# Reshaping a nanobody against thioredoxin

The target is thioredoxin from Methanomicrobiales: MKHPAKVPVVTDVEETHFVEFIRTNQYAVIDFWAEWCSPCQRIAPIMEELSMEFSDKVAFGKCNTDTNQRLAREFNIDAIPAIMLYANGQLVDRIIGAYPKDAIREKIVSKFRIR

The starting nanobody (VHH) is: QLQLVESGGGLVQPGGSLRLSCEASGFTFNKLNMGWYRQAPGKQRELVAFIDPEGSPKYADSVKGRFTISRDNAKNTVYLQMNSLRPEDTAIYYCAAHEDLEFLGRLYWGKGTPVTVSS

Computed backbone of the complex, before any changes:
């Protein structure tokens, strides 16, 4: 996509729309985060970059654990950032902690079997 | 053995005051972010007050001006002073510790202390 430039799309995913998000997108990546979490803040721009790189193949979301406590508890989120990889509505991997972009990209490519 | 133990909850009349305490053990306390959350019946848990290691507090709008969070690093304890209590403050109050590490943040929860505000 040369013109216009791609824009990052990391959707705010709240409890009420979570199931719809993972069901309507064949591949989805959801970043569970909180404002107090310094490593969460450091990976946010990485997730924005990856959302552009995979924009036609993978839907990217973020879910604030402080305002979505029931969802965070349902998934047993006890450490953040927690990056959840969904394929066909099923959780297929999770990445806990602030990893470099290439490591996250490699997980996405490998687990979703895409380029 | 990481533990958070809340105390100080109870029954109080509207307009009254309570002071909650949370003692943290097994942590490097002076490096923790500490928070108070509450869960009213039928509602999800919500952040009430937060205090960073340097003692800088933040509050939910609903409690600003009435609640004060503080910490005593020598006692490994965080406090929530609750003044001008209202029936809508009725909830289970949970202490939380946020261990903000270089590559991840860990979340720890106390078991909660109930607060009931009614006449």
């Amino acid at each position: 996509m040369k013109h216009p430039a791609k824009v990052p799309v990391v959707t705010d995913v709240e409890e009420t729309h979570f199931v719809e998000f993972i069901r309507t997108n064949q591949y989805a990546v959801i970043d569970f985060w909180a404002e107090w979490c310094s490593p969460c803040q450091r990976i946010a721009p990485i997730m924005e970059e990856l959302s552009m790189e995979f924009s036609d193949k993978v839907a990217f979301g973020k879910c604030n654990t402080d305002t979505n406590q029931r969802l965070a508890r349902e998934f047993n989120i006890d450490a953040i950032p927690a990056i959840m990889l969904y394929a066909n509505g099923q959780l297929v991997d999770r990445i806990i902690g602030a990893y470099p972009k290439d490591a996250i990209r490699e997980k996405i490519v490998s687990k979703f079997r895409i380029r | 053995q990481l533990q958070l133990v809340e105390s100080g909850g109870g029954l109080v009349q509207p307009g009254g005051s309570l002071r909650l305490s949370c003692e943290a053990s097994g942590f490097t306390f002076n490096k923790l972010n500490m928070g108070w959350y509450r869960q009213a019946p039928g509602k999800q848990r919500e952040l009430v007050a937060f205090i960073d290691p340097e003692g800088s507090p933040k509050y939910a709008d609903s409690v600003k001006g009435r609640f004060t969070i503080s910490r005593d690093n020598a006692k490994n304890t965080v406090y929530l002073q609750m003044n001008s209590l209202r029936p809508e403050d009725t909830a289970i109050y949970y202490c939380a510790a946020h261990e903000d590490l270089e590559f991840l943040g860990r979340l720890y929860w106390g078991k909660g202390t109930p607060v009931t505000v009614s006449s």

The site includes the target's W36–C37–S38–P39 stretch, its loops around D78–I80 and A98, and a polar patch from D66 to R73. The nanobody meets it with CDR3, CDR2 and several framework residues. Numbering is sequential along each chain and follows no antibody scheme.

All structures here, and all verdicts on whether a swap strengthens, weakens or preserves binding, are computed rather than measured. Each variant is built from and compared with the parent, the best design so far.

## 1. H98W

H98, in the binder's CDR3, lies against target W36 and hydrogen-bonds to it. What happens with the larger rings of tryptophan?

Result: The swap is expected to reduce affinity sharply, and the parent stays. No reliable pose emerges, so crowding beside W36 is only a guess.

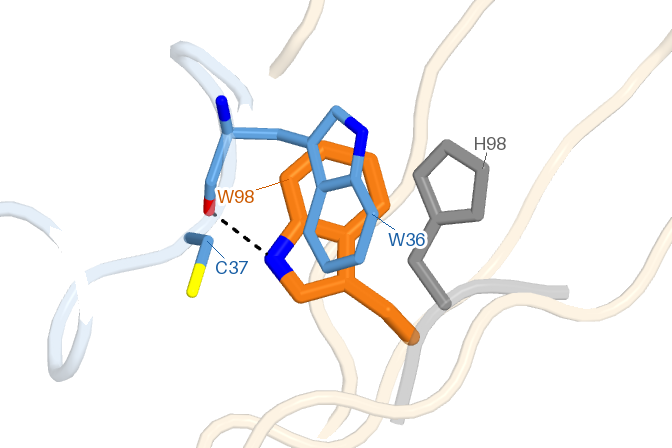
H98W near target W36 and C37, with the old side chain gray, the new one orange and target residues blue. The close-ups each come from a single predicted structure, whose polar contacts are dashed; the text follows the consensus of the predictions, so the two can differ.

## 2. H98F

Phenylalanine is nearer histidine's size but has no ring nitrogens. Can it take over from binder H98 against target W36?

Result: This variant is a poorer predicted binder and is set aside. F98 still touches W36 but cannot form the hydrogen bond, suggesting that histidine's polarity or compact shape matters.

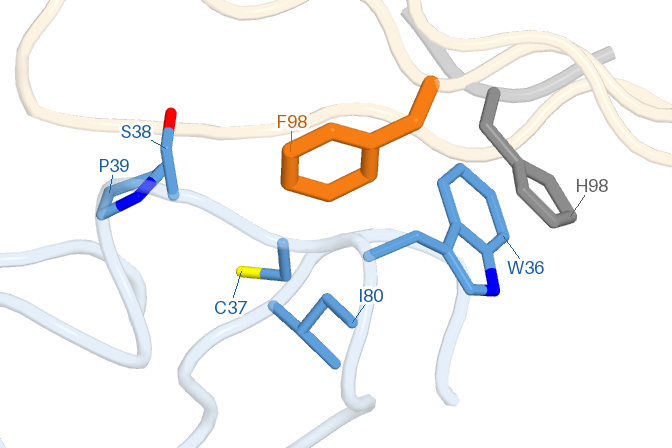
H98F beside target W36, C37 and I80.

## 3. L107T

Binder L107, in CDR3, rests against target W36, D78 and A79 and shares a backbone hydrogen bond with D78. How does a smaller, polar threonine fare?

Result: L107T is predicted to stabilize the complex and enters the parent. T107 keeps only the backbone bond. Elsewhere, binder K58 gains a salt bridge to target E35 and binder Q44 settles against target R70, while binder H98 loses its hydrogen bond to W36. The benefit may come from this broader resettling.

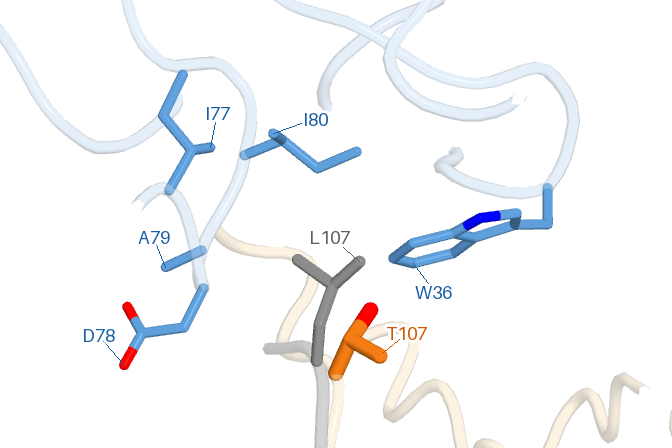
L107T beside target W36, D78 and A79.

## 4. L104F

Binder L104, also in CDR3, touches the nonpolar target residues A79 and I96. What does an aromatic ring do here?

Result: Predicted affinity is essentially unchanged, and leucine stays. F104 touches A79 but not I96, and binder T107 loses its backbone bond to target D78. Neither loss appears decisive.

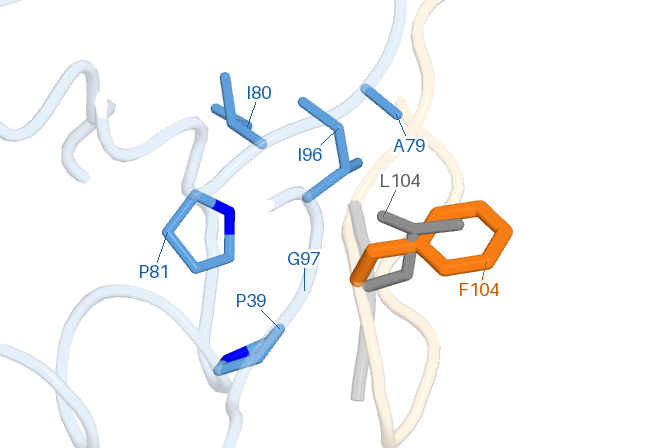
L104F near target A79 and I96.

## 5. D100W

In the binder's CDR3, D100 contacts target C37 and S38, hydrogen-bonding to the serine's backbone and side chain. What if tryptophan replaces it?

Result: The variant is a far poorer predicted binder and is dropped. W100 lies against target W36, S38 and P39, but both serine bonds vanish, as does the bond from binder T107 to target D78. The bulky ring may displace the loop.

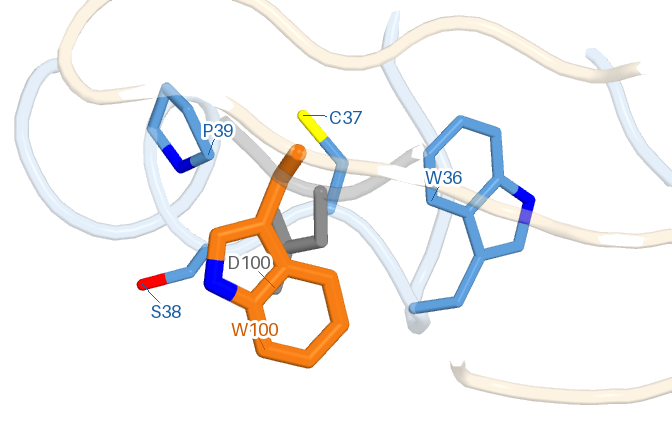
D100W beside target W36, S38 and P39.

## 6. H98A

In the current parent, binder H98 touches target W36 without a hydrogen bond. How does trimming it to alanine affect the complex?

Result: H98A is predicted to destabilize the complex severely, so histidine remains. The alanine still touches W36, and the contacts alone do not explain the drop. Removing the ring may leave a cavity.

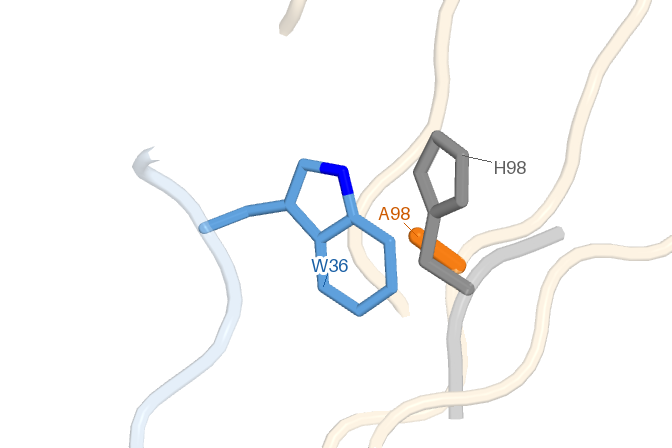
H98A beside target W36.

## 7. D100Y

Binder D100 hydrogen-bonds to target S38 and touches C37. What follows when it becomes tyrosine, a ring carrying a hydroxyl?

Result: The swap is expected to reduce affinity and is not kept. Y100 bonds to the backbone of target W36 and contacts W36 and P39. The S38 bonds disappear, along with links from binder Q44 to target E15 and R70 and from binder T107 to target D78. As with tryptophan, bulk seems to unsettle the wider interface.

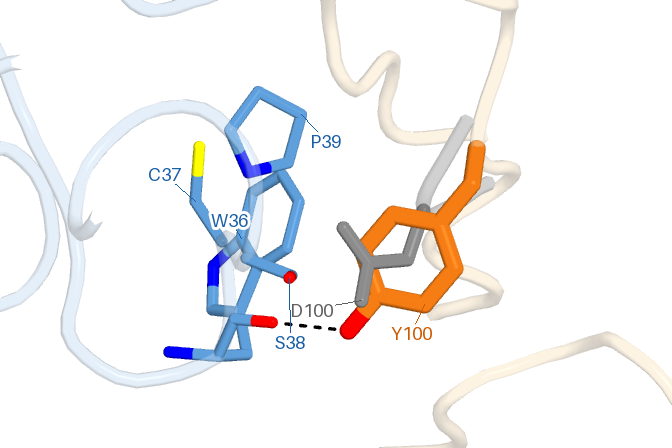
D100Y beside target W36, S38 and P39.

## 8. H98R

Binder H98 sits against target W36, with the target's acidic D66 nearby. How does a long, positive arginine do there?

Result: This is a much poorer predicted binder, and the parent stands. The pose is too uncertain for contacts to supply a reason.

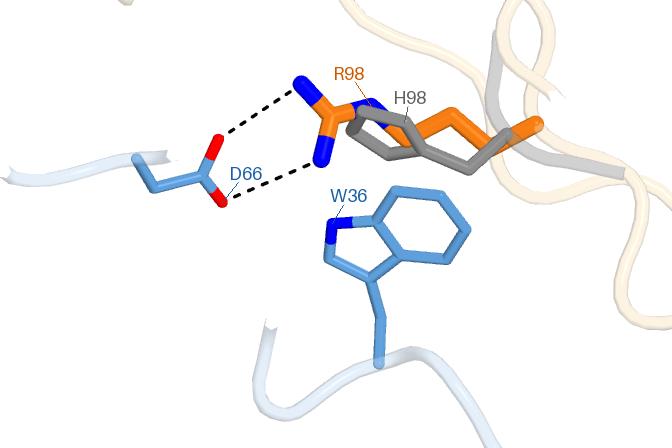
H98R near target W36 and D66.

## 9. G105A

Binder G105, in CDR3, shares a backbone hydrogen bond with target I80. What does adding a methyl group do?

Result: The swap is expected to leave affinity about level and is not carried forward. A105 keeps the bond and touches target W36, while binder F103 gains contact with target G97, A98 and Y99. There appears to be room for a side chain.

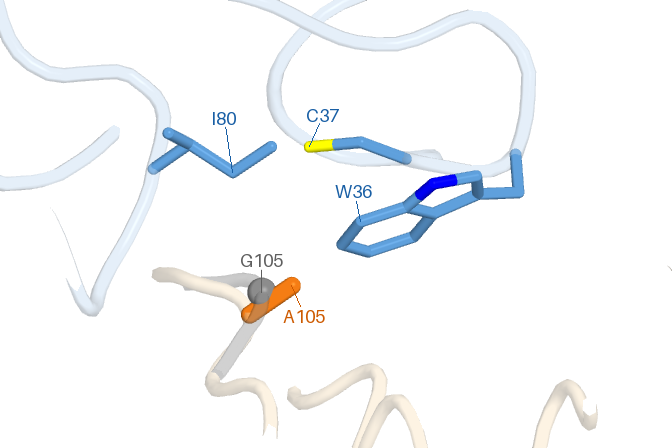
G105A beside target W36, C37 and I80.

## 10. D100E

Glutamate has the charge of binder D100, with one more carbon. Does length matter at the contact with target C37 and S38?

Result: Predicted binding holds steady, and aspartate stays. E100 preserves both hydrogen bonds to S38 and touches target P39 in place of C37, so either acid seems able to serve.

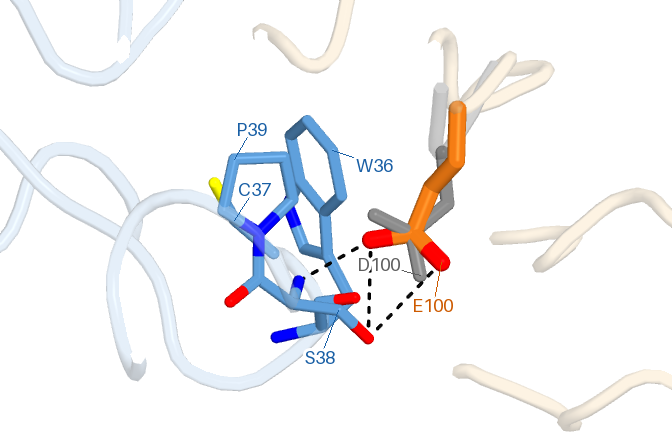
D100E beside target C37, S38 and P39.

## 11. F50R

F50, in the binder's CDR2, leans on target W36. What comes of trading its ring for arginine?

Result: F50R is expected to enhance affinity and joins L107T in the parent. R50 keeps the W36 contact and forms salt bridges with target E35 and D66, although binder Q44 loses its hydrogen bond to target E15. Arginine probably suits this spot because it can lie along the tryptophan while pairing with the neighboring acids.

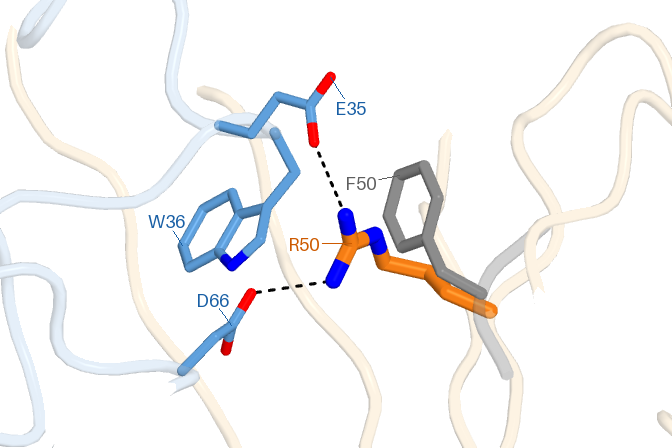
F50R among target E35, W36 and D66.

## 12. G105Y

Binder G105 still meets target I80 through its backbone alone. What happens with a tyrosine here?

Result: The swap is predicted to destabilize the complex and is discarded. Y105 keeps the backbone bond and contacts target W36, C37 and I80. However, binder H98 loses W36, binder D100 loses C37, and binder R50 loses its bridge to target E35. The ring may win its place by pushing neighbors aside.

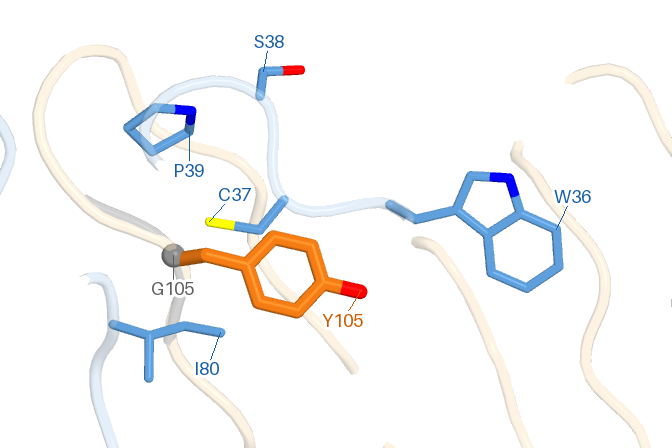
G105Y beside target W36, C37 and I80.

## 13. L101E

Binder L101, in CDR3, only grazes target P39. Does a negative charge here make a difference?

Result: The variant is a comparable predicted binder, and the parent is retained. E101 also just brushes P39, suggesting that this side chain contributes little to the interface.

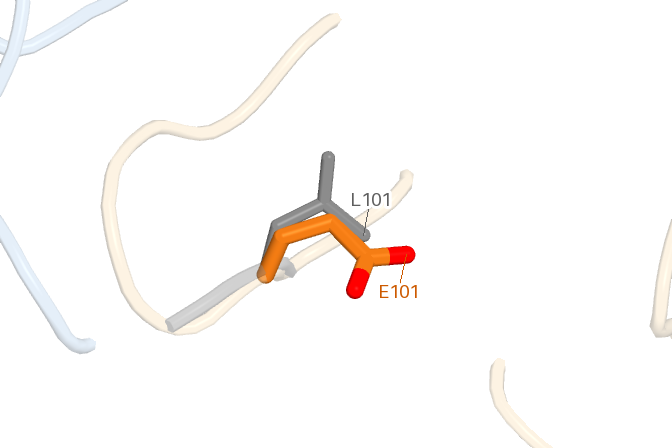
L101E, with no target residue close enough to be drawn.

## 14. F103R

Binder F103, in CDR3, makes a backbone-to-backbone hydrogen bond with target A98. What does arginine change?

Result: Predicted stability is much the same, so phenylalanine stays. R103 keeps that bond, adds another to the A98 backbone, and both touches and hydrogen-bonds to target Y99. Binder L104 loses contact with target A79. The new bonds may merely repay the cost of shedding water.

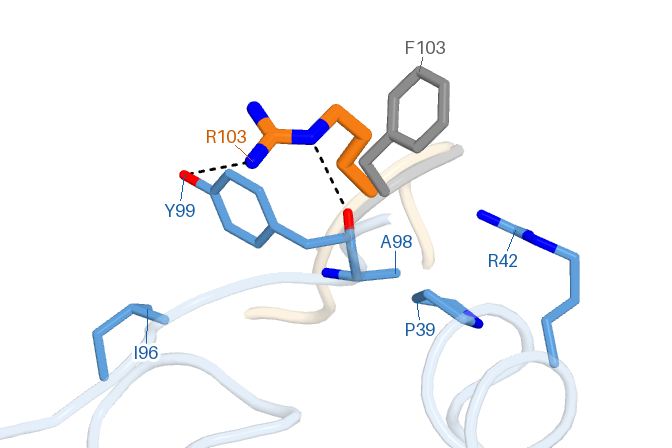
F103R near target A98 and Y99.

## 15. H98R

The parent now carries R50, and its H98 still rests on target W36. How does arginine at 98 behave in this setting?

Result: It is again expected to reduce affinity greatly and is rejected. R98 contacts target W36 and C37, bonds to the W36 backbone and forms a salt bridge with target D66. Meanwhile, binder R50 loses D66, binder K58 loses target E35, and binder R45 no longer lies against target Q69. The arginines may compete, but this swap also fares badly without R50, so poor fit is the likelier common cause.

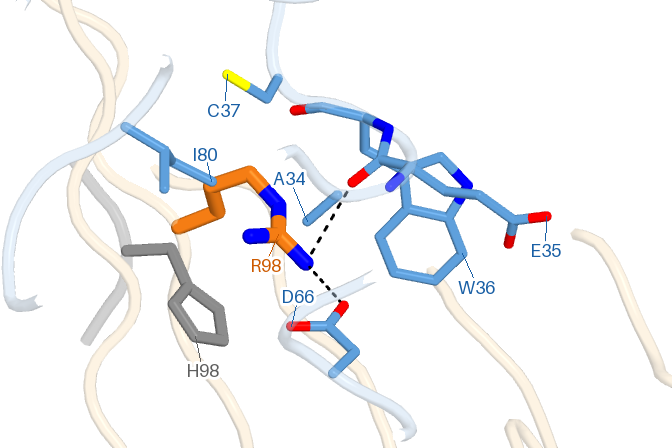
H98R among target W36, C37 and D66.

## 16. G105I

What if binder G105, with its backbone bond to target I80, becomes a branched, nonpolar isoleucine?

Result: Expected affinity stays about the same, as does the choice of parent. I105 keeps the bond and reaches target W36, C37 and P39. Those gains may be offset as binder N33 loses contact with W36, binder R45 its hydrogen bond to target Q69, and binder R50 its bridge to target D66.

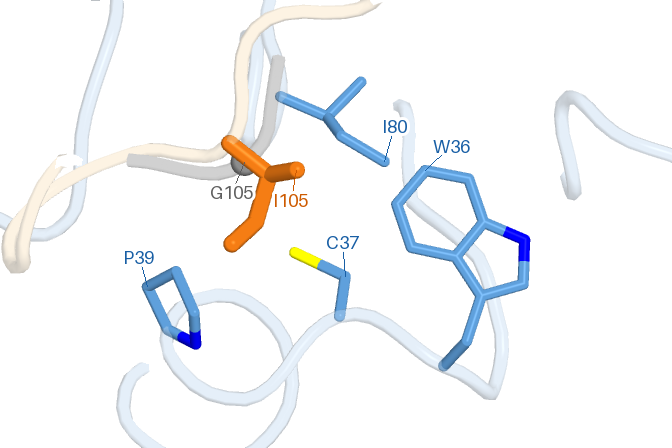
G105I beside target W36, C37, P39 and I80.

## 17. G105V

Valine is also branched, with one carbon fewer than isoleucine. How does it fare in place of binder G105, opposite target I80?

Result: This variant is a better predicted binder and becomes the parent. V105 keeps the backbone bond and nestles against target W36, C37 and P39. Binder R45, R50 and K58 lose polar links to target Q69, D66 and E35, respectively. Valine may fill the space better than alanine and with less strain than larger residues, though the contacts do not explain its advantage over isoleucine.

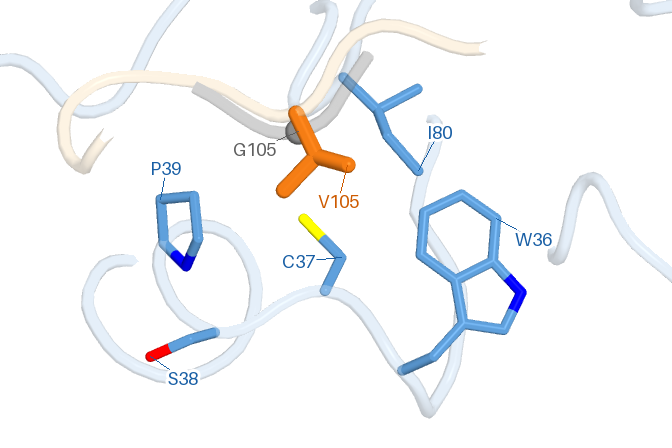
G105V beside target W36, C37, P39 and I80.

## 18. D100G

In this parent, binder D100 only skims target S38 and P39. What happens when its side chain is removed?

Result: The swap is predicted to leave stability largely unchanged and is not adopted. G100 makes no consistent target contact. The acid appears dispensable in this parent, which fits the idea that bulk contributes to the earlier aromatic penalties.

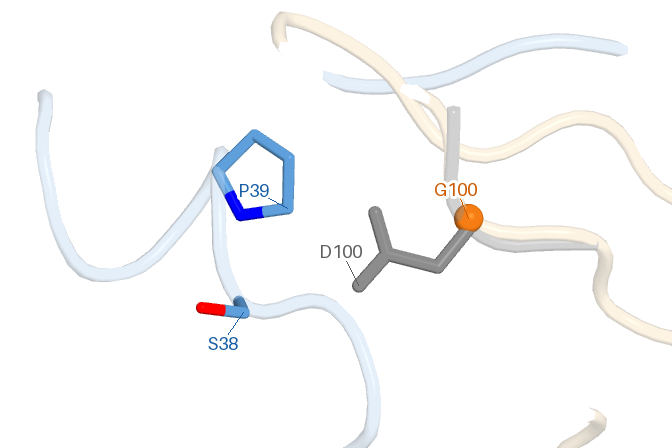
D100G near target S38 and P39.

## What this target wants

The best design combines F50R, G105V and L107T. It is a far better predicted binder than the start, and its interface is modelled with confidence.

Its sequence is: QLQLVESGGGLVQPGGSLRLSCEASGFTFNKLNMGWYRQAPGKQRELVARIDPEGSPKYADSVKGRFTISRDNAKNTVYLQMNSLRPEDTAIYYCAAHEDLEFLVRTYWGKGTPVTVSS

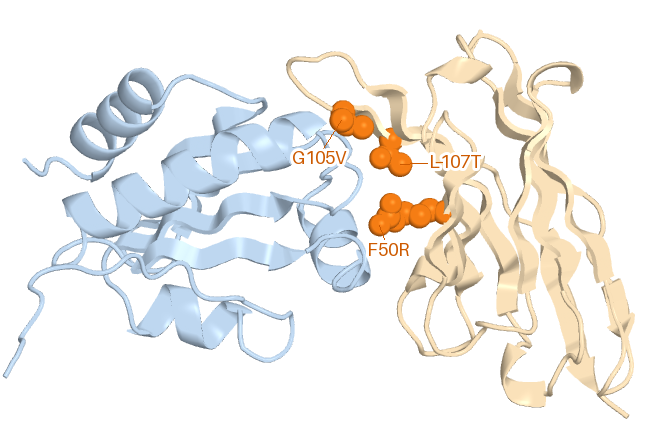
The final complex, with the target pale blue, the binder pale orange and side chains that differ from the start shown as orange spheres.

The predictions favor a binder that surrounds target W36, here with N33, R50, H98 and V105. Binder position 98 prefers histidine to every replacement tried. Position 50 benefits from a long, positive side chain that reaches target E35, and position 105 from a compact, branched, nonpolar one against target W36, C37 and P39. At 107, threonine is preferred to leucine, perhaps indirectly.

Around this center, the backbones of binder E102, F103, V105 and T107 hydrogen-bond to target R42, A98, I80 and D78, respectively. Framework residues Y37, Q44, R45 and L47, none of them varied here, cover the target's D66, Q69 and R70 patch.

The predictions disfavor replacing binder H98 or putting large aromatic rings at 100 or 105. They favor side chains that fit around target W36 while leaving its contact with H98 intact.